A methionine lies on a strand at the heart of this binding site, with a pair of glycines and a leucine-bearing loop nearby and a largely polar loop running alongside. The site belongs to a cupin domain-containing protein from Gemella.

Target sequence: MKKVKLDKNALLGGIILENDKYQVVHMNLKVGNQTDSYSNDKNILLLNISGKITVSFEEEVETVNEFELLEIPAGVEHVITCLQDAQIFVVKL

Starting binder, a helical miniprotein of 92 residues: SSQLIRILRKLLKKLEDPDIEAKKFLIYAQDFANNIILYSEEPDKKELELVKKAYKAVKKREKEFKEFASELKEVREFLEEHIKKLEKELNN

Structure prediction before any mutation:
């Protein structure tokens, strides 16, 4: 059993847990930030803790609000865009 | 990965653009870091080369902003003193 406390005032995120089964990343995004189009060979669970982001894929856009979770299947190209300063968890499995 | 390298090269062009405005520079610098945090996996010499160049660009811009801030502080201090002077003279 492992607990990790995040510094919500940190300006950048990072990998917070990693093993051979999964990787958990914390992202601290500011309005206007965008991750470019990328496809991962693992499934992604994206949990938004606070703020607002969008995830674009295949000409569709999903808005992910605070306390919402989005699954991005492996191989799906996506772009994450920050609309309101946000903290998110990204789990790759 | 080749996807990450392509992304970092595109962002590096922005960071090395001498005409980029300060706010956009910060956004692209954050995007550069965020893409690494999210997507970097295996060690890659191409990634290292790009990160070194981005580091240099960010370090240079940080120094320029610190110098600019120092010069603004001198002007602010002068203006503060002049406000006090005028207030005394106008209240006599």
């Amino acid at each position: 059993m492992k607990k990790v406390k995040l510094d919500k005032n940190a300006l950048l995120g990072g990998i917070i847990l990693e093993n051979d089964k999964y990787q958990v990343v914390h992202m601290n995004l500011k309005v206007g930030n965008q991750t470019d189009s990328y496809s991962n060979d693992k499934n992604i669970l994206l949990l938004n803790i606070s703020g607002k982001i969008t995830v674009s894929f295949e000409e569709e856009v999903e808005t992910v609000n605070e306390f919402e979770l989005l699954e991005i299947p492996a191989g799906v190209e996506h772009v994450i865009t920050c609309l309101q300063d946000a903290q998110i968890f990204v789990v790759k499995l | 990965s080749s996807q990450l390298i392509r992304i970092l090269r595109k962002l590096l062009k922005k960071l090395e653009d001498p005409d980029i405005e300060a706010k956009k520079f910060l956004i692209y610098a954050q995007d550069f870091a965020n893409n690494i945090i999210l997507y970097s996996e295996e060690p890659d010499k191409k990634e290292l080369e790009l990160v070194k160049k981005a580091y240099k660009a960010v370090k240079k811009r940080e120094k320029e902003f610190k110098e600019f801030a120092s010069e603004l502080k001198e002007v602010r201090e002068f203006l503060e003193e002049h406000i006090k002077k005028l207030e005394k003279e106008l209240n006599n």

The binder's second helix covers target Met27, while its first meets target Asp36 through Ser39. All structures and outcomes here come from computed predictions, not measurements.

## Trial 1: Ser70

The first swap, serine 70 to aspartate, alters a fourth-helix residue with no lasting target contact. Following it, the target is predicted to be bound about as well as by the starting binder, which remains the working design. The aspartate likewise finds no partner.

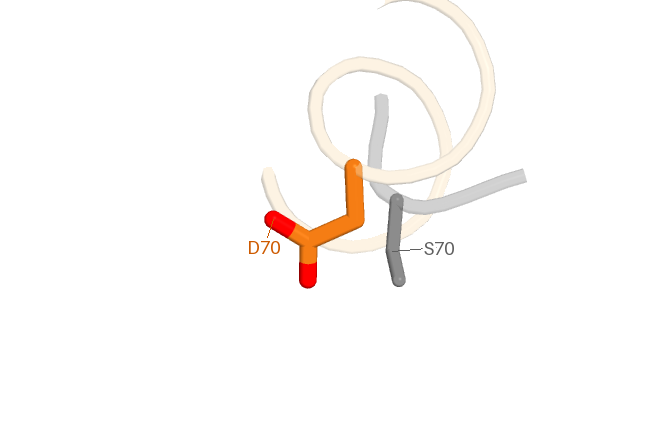
Serine 70 to aspartate, with the old side chain gray and the new orange; target residues, blue in close-ups, are too distant to appear. Only one of the repeated predictions is pictured each time, with dashes for its possible hydrogen bonds; the text goes by what most predictions agree on, which may be fewer bonds.

## Trial 2: Ile37

Isoleucine 37 to histidine replaces a second-helix side chain resting on target Gly13, Gly14 and Met27. Introduced into the binder, it compromises predicted affinity. The variant cannot be placed reliably; a polar ring probably suits this flat, nonpolar patch poorly.

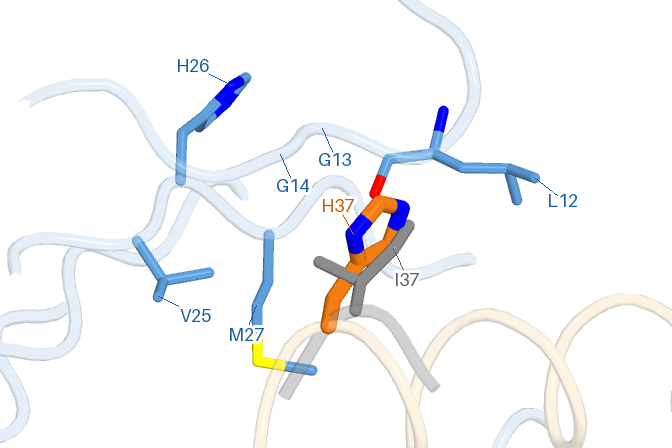
Isoleucine 37 to histidine, beside target Gly13, Gly14 and Met27.

## Trial 3: Gln30

Glutamine 30 to asparagine shortens a second-helix residue that hydrogen-bonds to target Asn33. With this swap, affinity is expected to decrease. No dependable binding mode emerges, perhaps because the shorter side chain cannot reach the target loop.

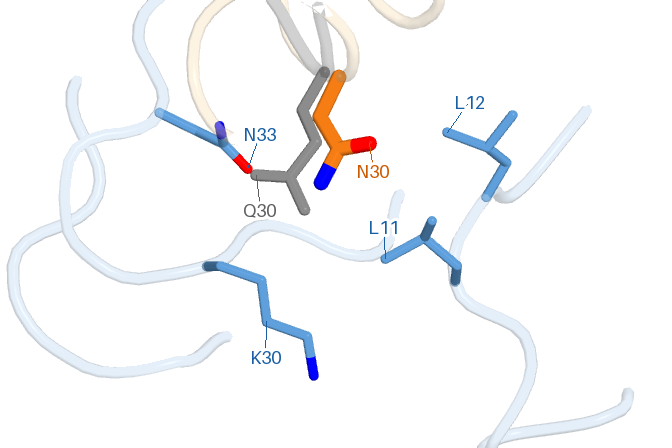
Glutamine 30 to asparagine, near target Leu11, Lys30 and Asn33.

## Trial 4: Ser1, Gln30 and Asp31

Serine 1 to aspartate, glutamine 30 to glutamate and aspartate 31 to asparagine come together. The terminal serine hydrogen-bonds to target Tyr38 and the other two to target Asn33, with binder Asp31 also bonding to the backbone of target Gln34. Should these swaps be made, recognition is predicted to deteriorate. The geometry is uncertain, though redistributing charge may disturb these bonds.

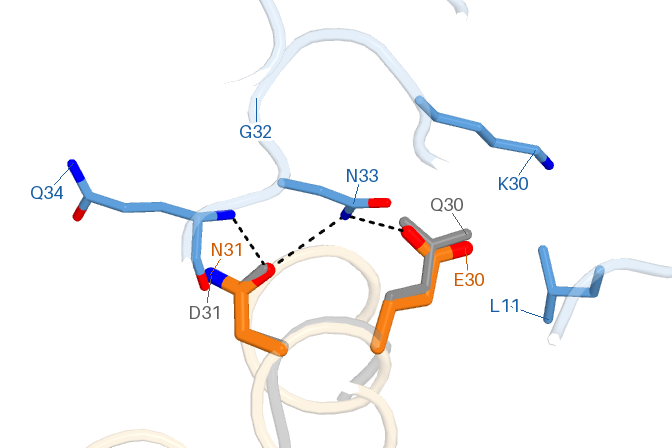
Aspartate 31 to asparagine and glutamine 30 to glutamate, near target Asn33 and Gln34.

## Trial 5: Ile27, Leu38 and Glu41

This trial combines isoleucine 27 to arginine, leucine 38 to valine and glutamate 41 to lysine. On the second helix, the isoleucine grazes target Gly32 and Asn33 and the leucine lies against target Met27 and Val90; the loop glutamate sits near target Asp41. Following the swaps, the target is predicted to be bound worse than by the working design. No clear arrangement results, but lost leucine packing could outweigh any relief of charge repulsion.

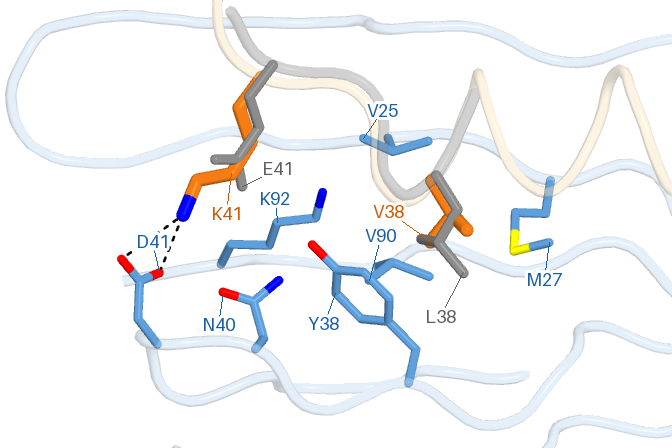
Leucine 38 to valine and glutamate 41 to lysine, with target Met27, Asp41 and Val90.

## Trial 6: Gln3, Leu38 and Tyr39

Glutamine 3 to threonine accompanies leucine 38 to aspartate and tyrosine 39 to lysine. The first-helix glutamine engages target Tyr38 and Ser39, the leucine target Met27 and Val90, and the tyrosine target Thr35, Tyr38 and His78. Introduced together, the swaps severely compromise predicted affinity. The binder's position is unresolved; burying charges in place of leucine and an aromatic ring is plausibly costly.

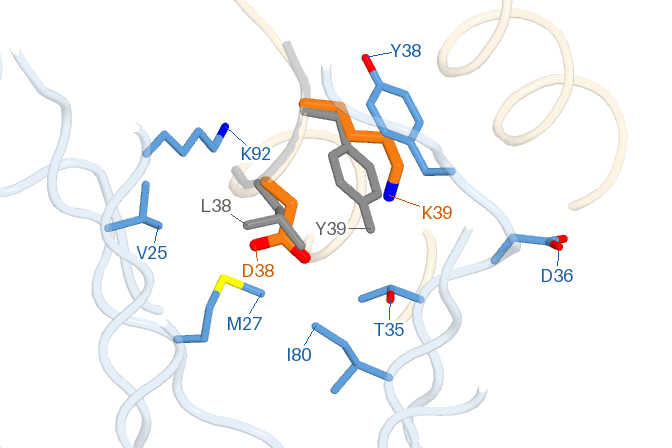
Leucine 38 to aspartate and tyrosine 39 to lysine, laid onto the earlier design's pose near target Met27 and Tyr38.

## Trial 7: Glu41

Glutamate 41 to histidine removes the negative charge near target Asp41. In that event, predicted affinity stays roughly put. The histidine makes no persistent contact, and binder Ser1 loses its bond to target Tyr38. The repulsion seems to cost little.

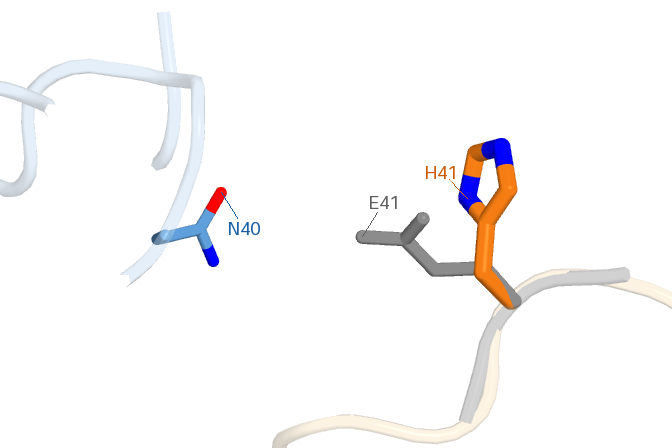
Glutamate 41 to histidine, beside target Asn40.

## Trial 8: Ser1, Ile27 and Tyr39

Serine 1 to glutamate, isoleucine 27 to asparagine and tyrosine 39 to glutamine alter two partners of target Tyr38 and, in the isoleucine, a glancing neighbour of target Gly32. Should they be made, recognition is expected to deteriorate sharply. No trustworthy complex is obtained. Loss of the aromatic ring, shared with trial 6, is a possible cause.

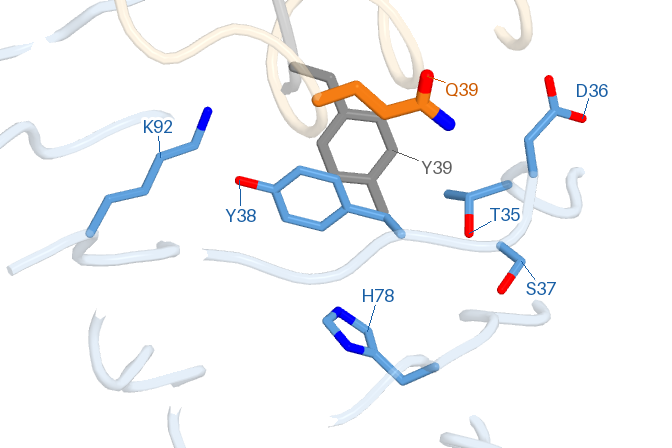
Tyrosine 39 to glutamine, among target Thr35, Tyr38 and His78.

## Trial 9: Asn35

Asparagine 35 to glutamine lengthens a second-helix residue that touches target Thr35 and hydrogen-bonds to the backbone of target Asp36. Following this swap, modelled binding is about as good as the working design's. Glutamine keeps the backbone bond, and the loss of another, between binder Arg6 and target Ser37, appears tolerable.

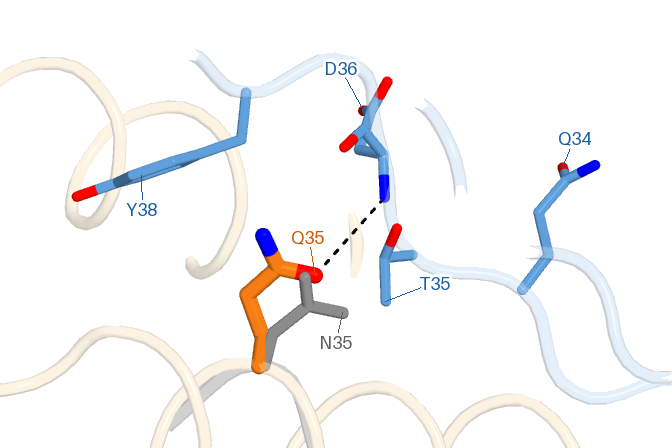
Asparagine 35 to glutamine, beside target Thr35 and Asp36.

## Trial 10: Asn35 again

Asparagine 35 to leucine removes the amide that bonds to target Asp36. Introduced into the binder, it roughly conserves predicted affinity. Leucine rests on target Thr35 without that bond, suggesting the amide is dispensable.

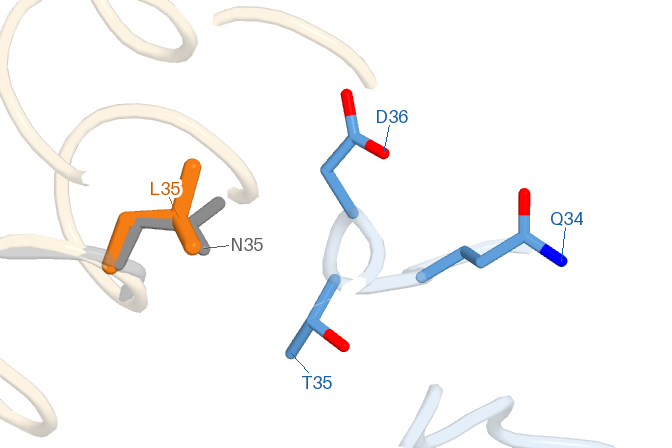
Asparagine 35 to leucine, beside target Gln34, Thr35 and Asp36.

## Trial 11: Gln30 again

Glutamine 30 to methionine replaces the amide bonded to target Asn33 with a flexible nonpolar chain. With this swap, affinity is expected to increase, and the variant becomes the working design. Methionine nestles against target Leu11, Lys30 and Asn33, while binder Ile27 gains contacts with target Lys30, Gly32 and Asn33. This broader packing apparently outweighs the hydrogen bonds lost here and at binder Ser1 and Asn34.

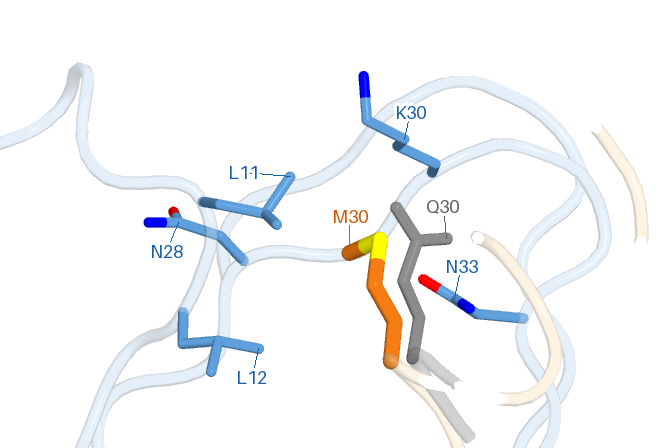
Glutamine 30 to methionine, among target Leu11, Lys30 and Asn33.

## Trial 12: Pro43

Proline 43 to alanine changes a loop residue with no stable target contact. Should it be made, recognition is predicted to improve greatly, and the swap is carried forward. Alanine also stays off the target, but Glu71 and Glu74 of the binder's fourth helix now meet target Leu11, the latter bonding to its backbone. A freer loop may let the helices settle differently, although local contacts offer no explanation.

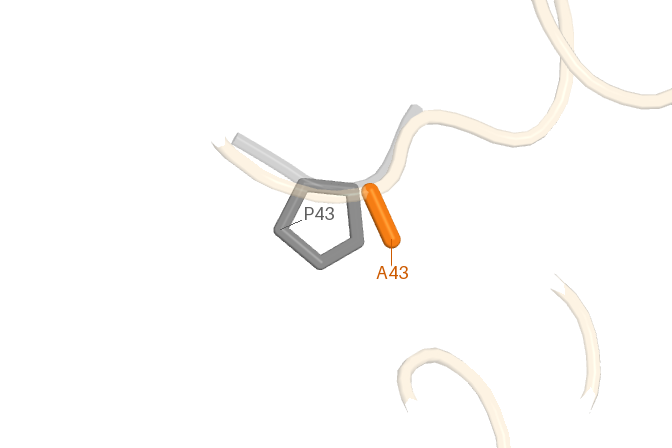
Proline 43 to alanine, with no target residue near enough to draw.

## Trial 13: Ile7, Asp31 and Tyr39

Isoleucine 7 to valine joins aspartate 31 to glutamate and tyrosine 39 to serine. The first-helix isoleucine touches target Asp36 and Tyr38, the aspartate bonds to target Asn33 and Gln34, and the tyrosine leans on target Tyr38. Following these swaps, the target is predicted to be bound far worse than by the working design. Placement is unreliable, but two smaller side chains may leave target Tyr38 poorly covered.

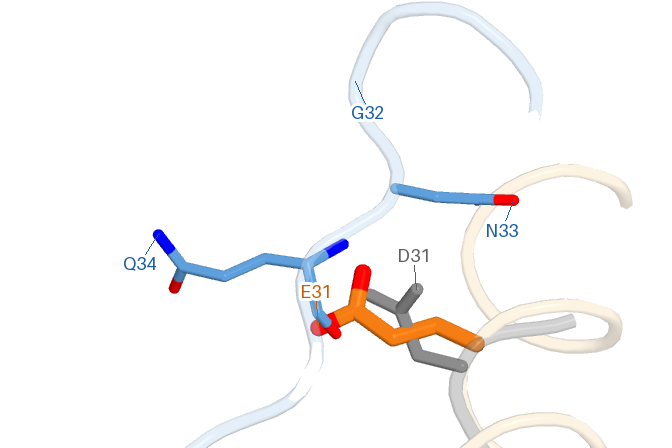
Aspartate 31 to glutamate, near target Gly32, Asn33 and Gln34.

## Trial 14: Glu21

Glutamate 21 to threonine affects a loop residue lacking a regular target partner. Once introduced, it leaves computed affinity essentially conserved, presumably because threonine also lies outside the interface.

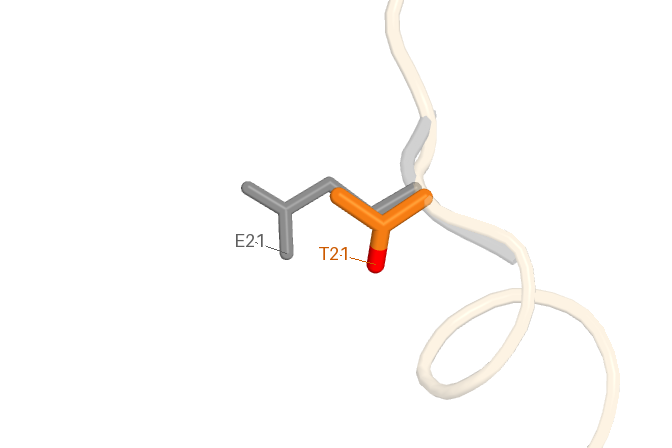
Glutamate 21 to threonine, with no target residue within drawing range.

## Trial 15: Leu4, Leu26 and Asp31

Leucine 4 to histidine and leucine 26 to phenylalanine accompany aspartate 31 to glutamate. The leucines brush target Tyr38 and Leu11 respectively, while the aspartate bonds to target Asn33 and Gln34. In the event of all three swaps, predicted affinity decreases. Phenylalanine gains packing against target Leu11 and Lys30, and histidine remains peripheral. However, glutamate lacks the bond to target Asn33, which also loses contact with binder Met30. The longer acid may fit poorly, though it is not tested alone.

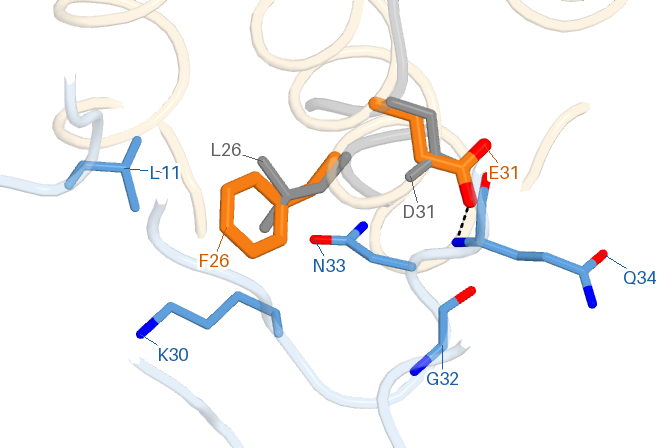
Aspartate 31 to glutamate and leucine 26 to phenylalanine, with target Leu11, Lys30, Asn33 and Gln34.

## Trial 16: Met30

Methionine 30 to glutamine restores the original residue where methionine touches target Leu11, Lys30 and Asn33. Should this be done, modelled recognition deteriorates greatly. Hydrogen bonds to target Asn33 return at binder positions 30 and 34, but binder Ile27 loses its own, and the fourth helix loses part of its hold on target Leu11. Nonpolar packing here seems to support the surrounding contacts.

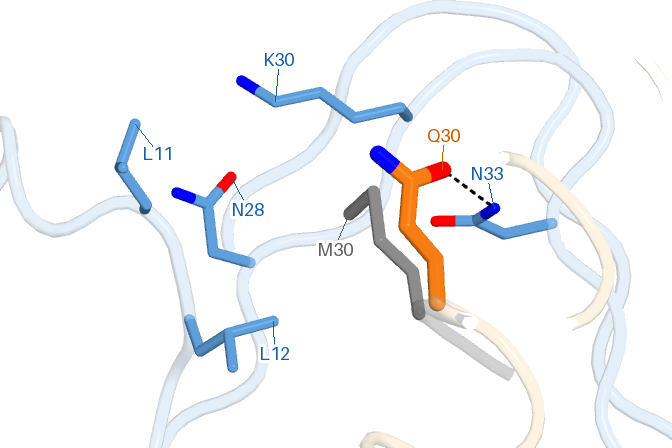
Methionine 30 to glutamine, among target Leu11, Lys30 and Asn33.

## Trial 17: Phe68

Phenylalanine 68 to tyrosine adds a hydroxyl to a loop residue without sustained target contact. Following the swap, the target is expected to be bound about as well as by the working design, probably because tyrosine engages nothing across the interface either.

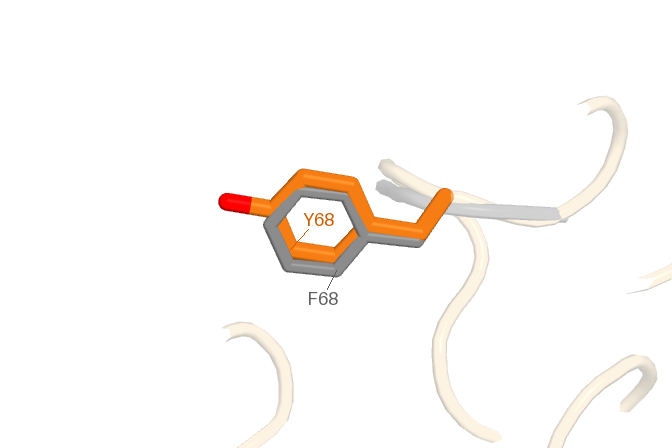
Phenylalanine 68 to tyrosine, with no target residue close enough to show.

## Trial 18: Asn35, Lys45 and Val51

Asparagine 35 to alanine comes with lysine 45 to proline and valine 51 to threonine. The asparagine by now only skims target Gln34 through Asp36, and the other two, on the third helix, hold no target contact. Introduced together, the swaps improve predicted affinity and are retained. None of the new residues steadily touches the target, and binder Asp31 loses its packing against target Gln34, so the contacts do not explain the gain and no single swap can be credited.

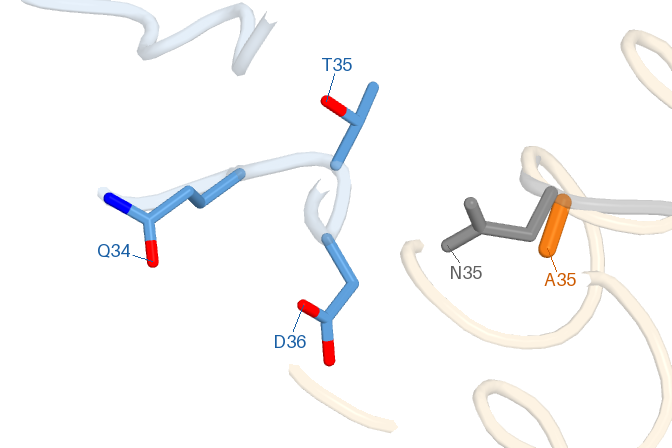
Asparagine 35 to alanine, beside target Gln34, Thr35 and Asp36.

## What the predictions favor

The best design carries Met30, Ala35, Ala43, Pro45 and Thr51. Its interface is modelled with confidence, and it is predicted to bind far better than the starting binder.

Final sequence: SSQLIRILRKLLKKLEDPDIEAKKFLIYAMDFANAIILYSEEADPKELELTKKAYKAVKKREKEFKEFASELKEVREFLEEHIKKLEKELNN

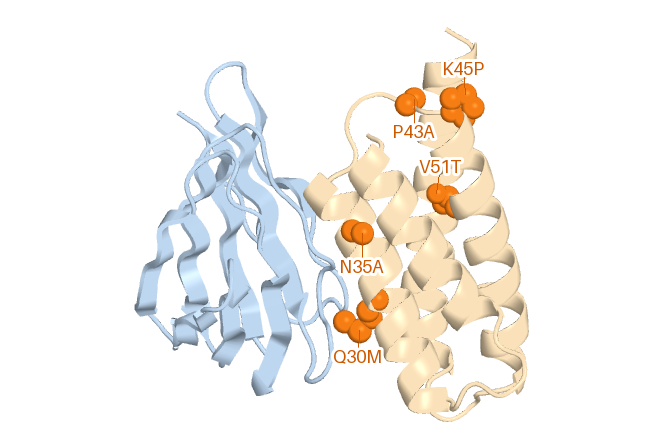
The final complex, with the target pale blue, the binder pale orange and side chains that differ from the start as orange spheres.

The predictions favor a largely nonpolar face on the binder's second helix: methionine at 30 against target Leu11, Lys30 and Asn33, aliphatic Ile37 and Leu38 over target Met27, and aromatic Tyr39 against target Tyr38. Polar contacts border this face, with the binder's short Asp31 bonding to target Asn33 and Gln34, and its Arg6 and Lys10 forming salt bridges with target Asp36. Support for binder positions 31, 38 and 39 comes only from combined swaps, and the salt bridges are untested.

Alanine is preferred to proline at binder position 43, possibly because it helps the fourth helix reach target Leu11, while position 35 accepts varied side chains. The predictions disfavor an amide at binder position 30 and histidine at 37, and, less certainly, any replacement of Asp31 or smaller or charged residues at 38 and 39.